# Designing a minibinder for an archaeal secondary thiamine-phosphate synthase enzyme

Target sequence: MIINKSLKINSNSNFQIIDITNEISRILDEIKFNEPNSISNGILTIFTKHSTSAIVVNENERGLLSDFEFILDELVADKNNYAHDRIDNNASSHLKSFLLGSSETIPIVDGKIDLGTWQSIFFVELDGPRRNRTIDLVFIGE

Starting binder: GYRREADALYRELERRVDRAIRESGGNYSLLLRVQDEQLKEAQKFYQRVKARKDDPEAQRVAEAFKRRYLELADSFYEYINRVKDRLRDRDR

Structure prediction before any mutation:
Amino acid sequence: MIINKSLKINSNSNFQIIDITNEISRILDEIKFNEPNSISNGILTIFTKHSTSAIVVNENERGLLSDFEFILDELVADKNNYAHDRIDNNASSHLKSFLLGSSETIPIVDGKIDLGTWQSIFFVELDGPRRNRTIDLVFIGE
Amino acid sequence: GYRREADALYRELERRVDRAIRESGGNYSLLLRVQDEQLKEAQKFYQRVKARKDDPEAQRVAEAFKRRYLELADSFYEYINRVKDRLRDRDR
């Protein structure tokens, strides 16, 4: 069985890490509520539809998230005579997205998103603020 | 009828959430188990009532019950996440 859902998010700053774990869990619960035997074991693929954003999984700890922003800025200078800046002036945001990736795949086990205790699923805004950032959620399983 | 059953089940599930919050002592694993068991019970009721496709009142009752339960579940998830955060802070 394959079930497609989407999540729409607004961002409030140029860089923002948004924990979407609870929203995804609620979506899975509603799926199971409507069709109780669907997607008991399988996978969830999470894909951002925006090339200036990313999907990552890690610990939702304030210091770690601050370090994450710091290291991204060290790796990708905001300005560096990038060729893409001749078109859109957001090359650094795209480059950060290249480094982070646009998707994550998470196991579904016994009807639940099988994350470790301290893992959260994050949408990372790299070129905000933005309205209606779209995240595709594809549930595949039985 | 189905409306009375839905109201009774919702109140029972609400009481179980309240009890779990008061009595779990912040036991994260127990709270998750309570949430899972509640979802399964709510799903059974919904599916049984929703199966009465020839009964418009049953359809309305089922959908209203689903909405109420998902709201309760969301608030319980928020509490469970706060418990998880306290465990992280304590273990540091």

All structures and binding effects described here are computed, and none has been measured.

## Helix 3 along the target's helical face

Binder K66 rests against target F33 and hydrogen-bonds to N34, while binder E78 only grazes N22. Would the binder bind better or worse after K66->Y/E78->V? Worse, according to the prediction. The variant has no reliable modelled pose, so its contacts cannot explain the loss or assign it to either substitution. The starting binder remains the working design.

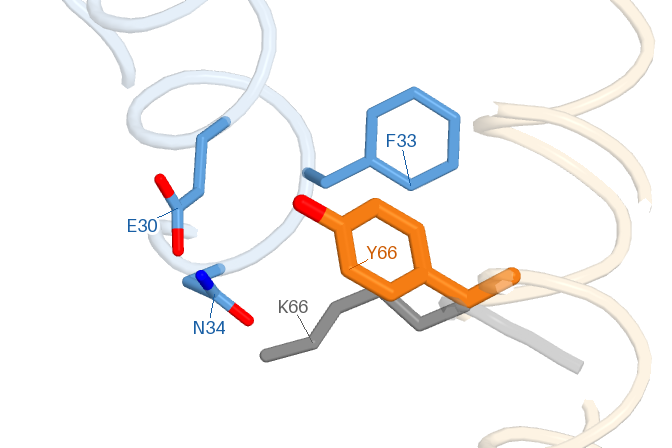
K66->Y near target E30, F33 and N34, with the old side chain gray, the new one orange and the target's residues blue. These views use one predicted model apiece and draw its polar contacts as dashes; the discussion ignores those that don't recur across predictions.

Binder Y77 touches and hydrogen-bonds to target D29, and binder N81 hydrogen-bonds to N22. Would you expect Y77->K/N81->S to loosen the binder's hold? No, it is predicted to tighten it. K77 forms a salt bridge with D29 and lies along N22 and S25, while S81 keeps the bond to N22. Pairing opposite charges plausibly helps, though neither substitution is tested alone. Both enter the working design.

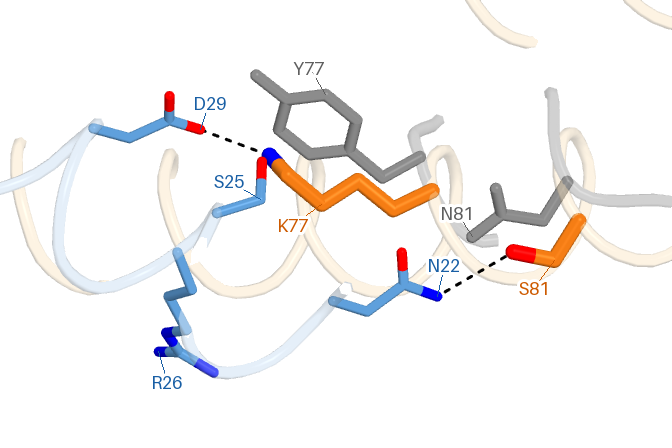
Y77->K/N81->S beside target N22, S25, R26 and D29.

## The W118 patch and the binder's tail

Binder K84, on helix 3, contacts target T117 and W118 and hydrogen-bonds to the T117 backbone. Is the binder worse after K84->R than the working design is? No, it is predicted to bind better. R84 retains those contacts and adds hydrogen bonds to S120 and the Q119 backbone. Its broad guanidinium group can probably serve more acceptors at once than lysine's amine. R84 is kept.

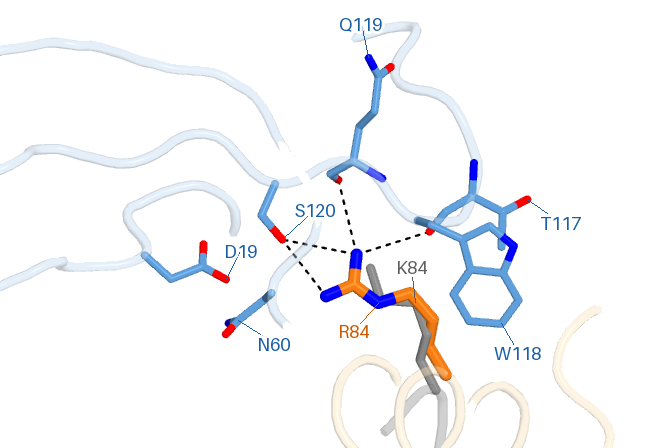
K84->R among target T117, W118, Q119 and S120.

R92, in the loop that ends the binder, just brushes target E59. Would one anticipate the R92->G variant to bind less well? No, comparable binding is predicted. Glycine makes no lasting contact, which suggests that the arginine contributes little. The working design is unchanged.

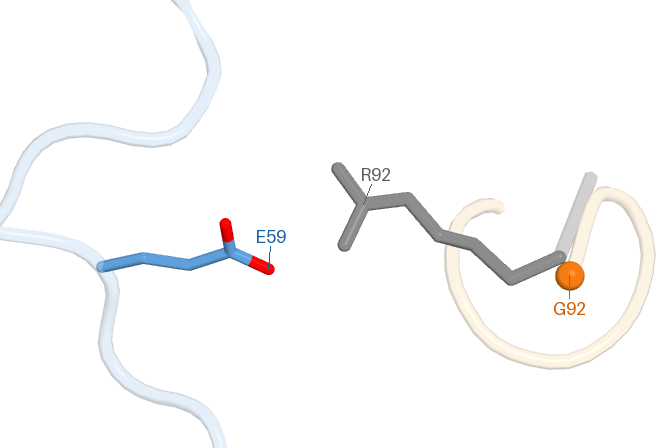
R92->G near target E59.

## Across the F33 and W118 patches

On helix 3, binder L70 meets target R26, E30 and F33. Binder R88 touches E59, E61 and W118, with a salt bridge to E59 and a hydrogen bond to the N60 backbone. Does the L70->F/R88->L variant still hold on as well? Yes, and even better in the prediction.

F70 keeps leucine's neighbours and also reaches D29. L88 gives up the polar contacts but stays against W118, where binder L87 joins it. Better nonpolar coverage of the target's aromatic rings may outweigh both the lost salt bridge and binder D89's new proximity to the like-charged E61. Their separate contributions are unknown, and both substitutions are carried forward.

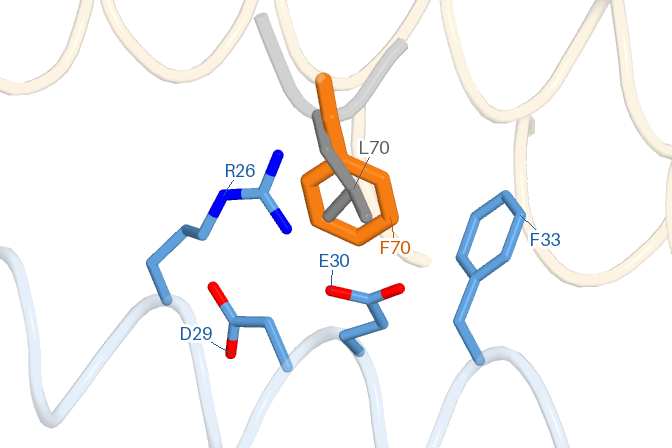
L70->F against target R26, D29, E30 and F33.

Binder A42, on helix 2, sits against target F33. Binder K77 now touches N22 and R26, hydrogen-bonds to S25 and pairs with D29. Would you expect A42->M/K77->F to destabilise the complex? Yes, the prediction is for a much less stable complex. M42 still meets F33, but F77 touches only N22. Losing lysine's polar bonds is a plausible cause, although the bulkier methionine could share the blame. Neither is kept.

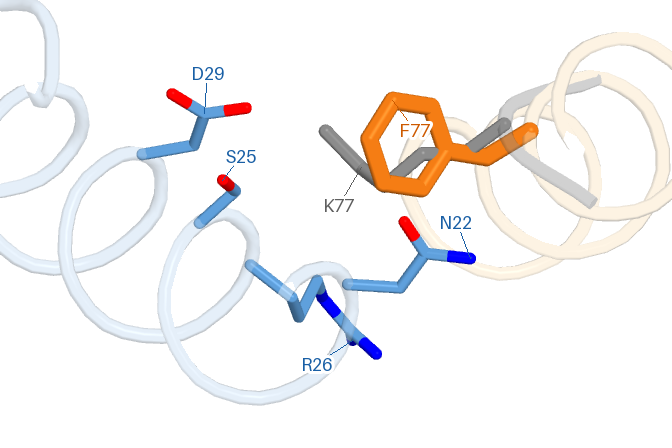
K77->F beside target N22, S25, R26 and D29.

In the working design, binder R84 lies against target W118, hydrogen-bonds to S120 and the T117 and Q119 backbones, and now also forms a salt bridge with D19. Would binding be better or worse after R84->Q? Far worse, as modelled. Glutamine retains only the W118 contact and the T117 bond, and binder K77 slips away from N22 and R26. A shorter, neutral side chain apparently cannot span this site, so R84 stays.

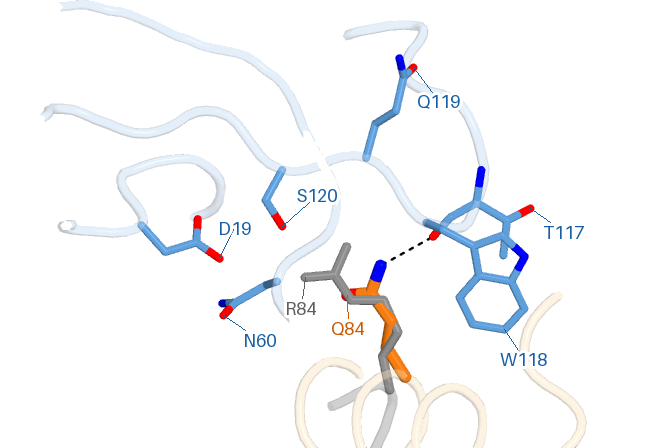
R84->Q among target D19, T117, W118, Q119 and S120.

Binder K66 now has a salt bridge to target E30 alongside its F33 contact and N34 hydrogen bond. Would you expect K66->N to loosen the hold? Yes, it is predicted to loosen greatly. N66 touches only F33. Binder Y46 picks up a bond to N34, but R84 loses its bond to T117. Asparagine probably lacks the reach and charge to replace lysine, which stays.

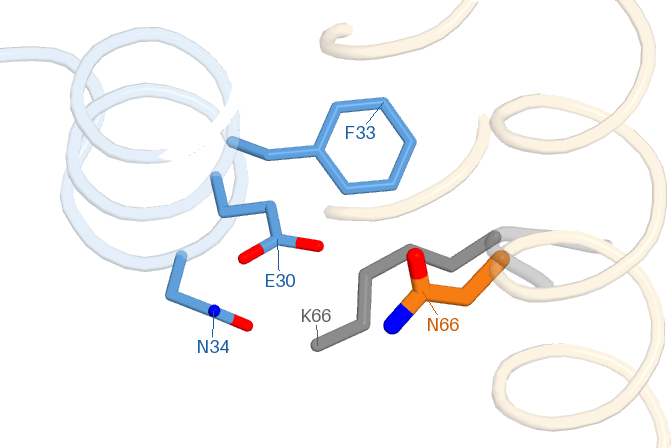
K66->N near target E30, F33 and N34.

Binder K77 bonds to target S25 and D29, while binder R84 links D19 with the stretch from T117 to S120. Is the binder worse after K77->R/R84->K? Yes, it is predicted to bind worse. R77 keeps the D29 salt bridge but loses the S25 bond, and K84 only skims T117, Q119 and S120. Given the earlier gain from K84->R alone, position 84 is the likelier cause. Preserving charge seems insufficient, and the variant is dropped.

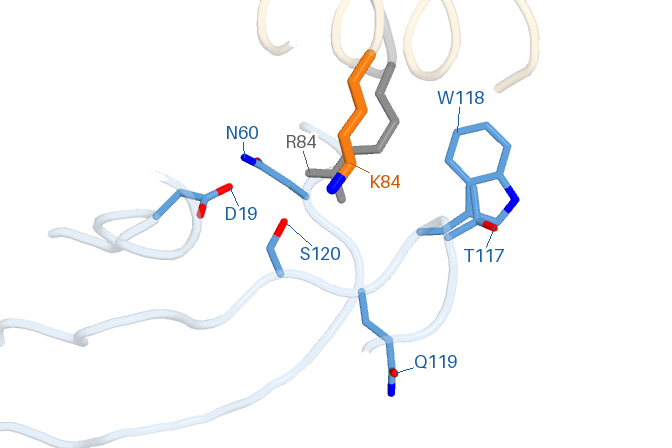
R84->K among target D19, T117, W118, Q119 and S120.

In the current pose, binder R92 forms a salt bridge with target E59 and touches E61. Would one anticipate weaker binding from R92->I? No, the computed outcome is about the same. Isoleucine finds no steady partner. As with glycine, the inference is that an exposed, probably mobile chain end adds little, even when it can make a salt bridge. R92 remains.

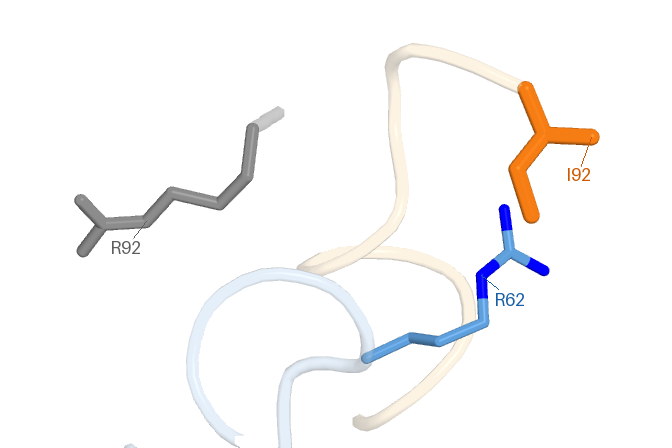
R92->I near target R62, with the old binder laid onto the new pose.

Binder Y46, on helix 2, leans on target F33, and binder R84 holds its network around D19 and W118. Does the Y46->E/R84->L variant hold on as well as before? No, its predicted hold is far weaker. No trustworthy pose emerges, so the reason can only be inferred. Glutamate is a poor partner for a phenyl ring, and leucine's side chain cannot make arginine's polar bonds. Either could matter, and neither is adopted.

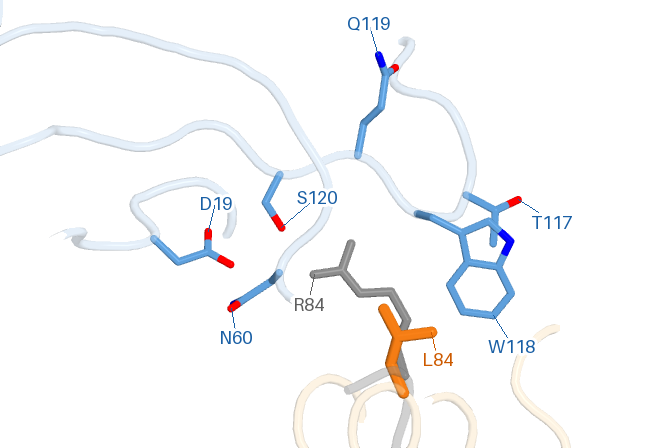
R84->L near target D19 and T117 to S120, with the variant laid onto the earlier design's pose.

## Around target F33

Binder K66 contacts target F33 while bonding to E30 and N34. Would you expect K66->F to destabilise the complex? Yes, the complex is predicted to be less stable. F66 touches E30 and F33 but makes neither polar bond, and binder R84 again loses its bond to T117. Offering F33 an aromatic neighbour seems not to repay the loss of the amine. The working design keeps lysine.

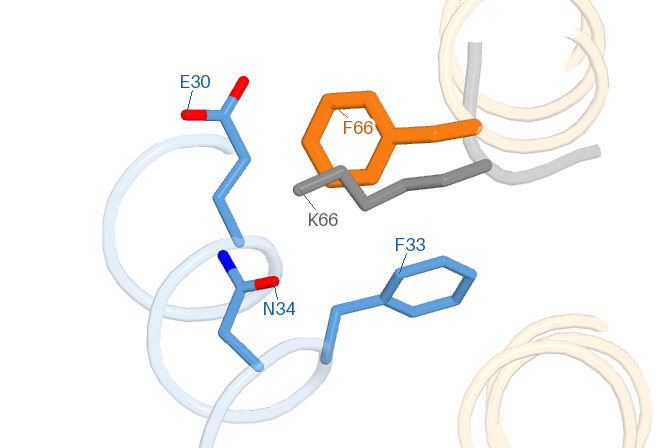
K66->F near target E30, F33 and N34.

With binder K66 still engaging target E30, F33 and N34, would binding be better or worse after K66->M? Worse, the prediction says. M66 retains only the F33 contact, and binder Y46 bonds to N34 instead. Methionine approximates lysine's length and flexibility, so the missing charged tip is the likely problem, consistent with the other replacements here. K66 is retained.

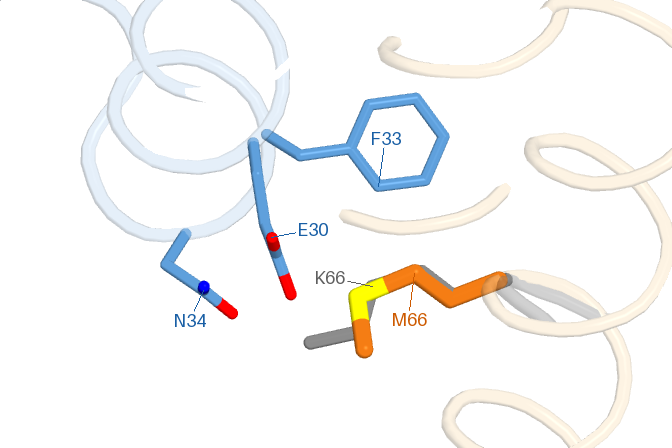
K66->M near target E30, F33 and N34.

Binder L39, on helix 2, nestles against target D29 and F33. Would you expect L39->Y to loosen the hold? No, a tighter hold is predicted. Y39 preserves both contacts and adds hydrogen bonds to the backbone of both residues. Tyrosine probably suits this spot because its ring supplies nonpolar contact while its hydroxyl reaches polar main-chain atoms. Y39 joins the working design.

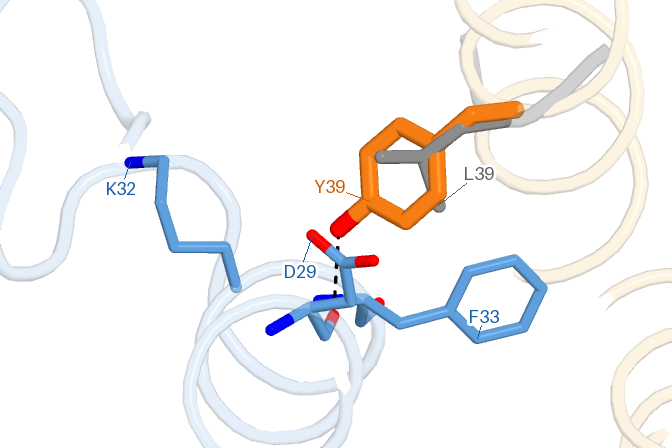
L39->Y beside target D29, K32 and F33.

## The C-terminal end of helix 3 and its loop

Binder R84 bonds to target D19, T117, Q119 and S120 beside W118, whereas binder D85 scarcely reaches N60. Is the binder worse after R84->S/D85->R? Yes, its predicted binding is worse. Neither new residue makes a stable contact, and binder Y28 and L87 lose touch with T117 and W118, respectively. An arginine one position along apparently cannot stand in for R84. The variant is set aside.

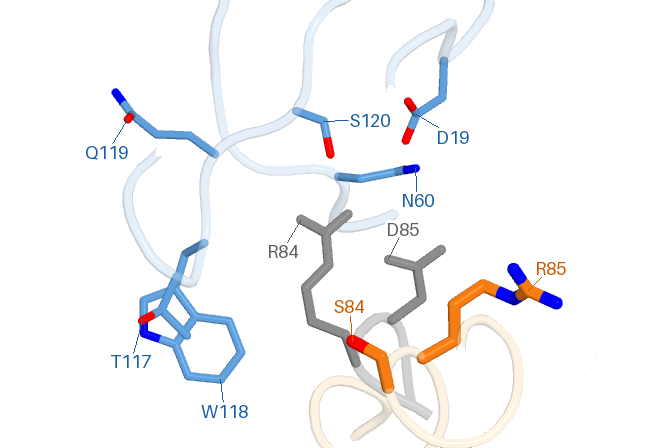
R84->S/D85->R near target D19, N60 and T117 to S120.

Binder D91, in the terminal loop, has no consistent target partner. Would one anticipate the D91->Q variant to bind less well? No, similar binding is expected. Q91 only grazes target W118, probably too lightly to matter, and D91 stays.

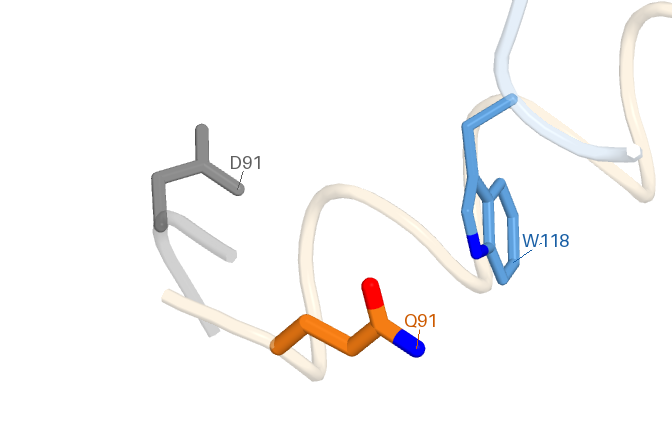
D91->Q near target W118, with the old binder laid onto the new pose.

## What this target wants from a binder

The best design carries L39->Y/L70->F/Y77->K/N81->S/K84->R/R88->L. It has a confidently modelled interface and is predicted to bind far better than the starting binder.

Final sequence: GYRREADALYRELERRVDRAIRESGGNYSLLLRVQDEQYKEAQKFYQRVKARKDDPEAQRVAEAFKRRYFELADSFKEYISRVRDRLLDRDR

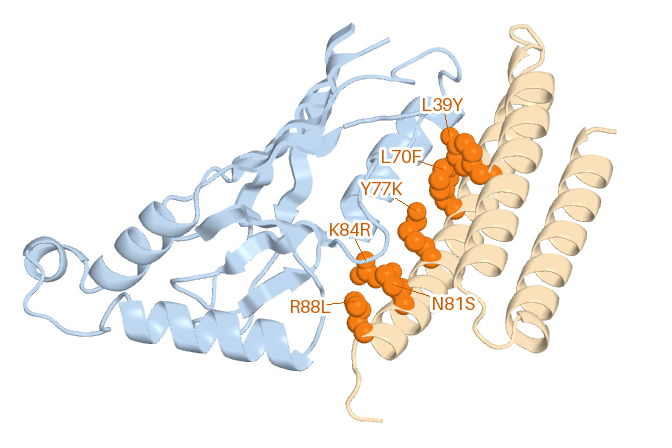
The whole final complex, with the target pale blue, the binder pale orange and the side chains that differ from the start as orange spheres.

The predictions favor enclosing target F33 with binder Y39, A42, Y46, Y69 and F70, and covering target W118 with binder L87 and L88. Tyrosine at 39 is supported on its own, while F70 and L88 are supported only as a pair.

Around these nonpolar contacts, they favor long, positively charged side chains that also donate hydrogen bonds. Binder K66 serves target E30 and N34, and binder K77, introduced together with S81, serves S25 and D29. Position 84 calls specifically for arginine, which reaches target D19, S120 and the nearby backbone.

The changes to avoid are neutral replacements for K66 and any of the tested replacements for R84. The pairs A42->M/K77->F and Y46->E/R84->L are also strongly disfavored. The substitutions tried at binder positions 91 and 92 make little difference to predicted binding.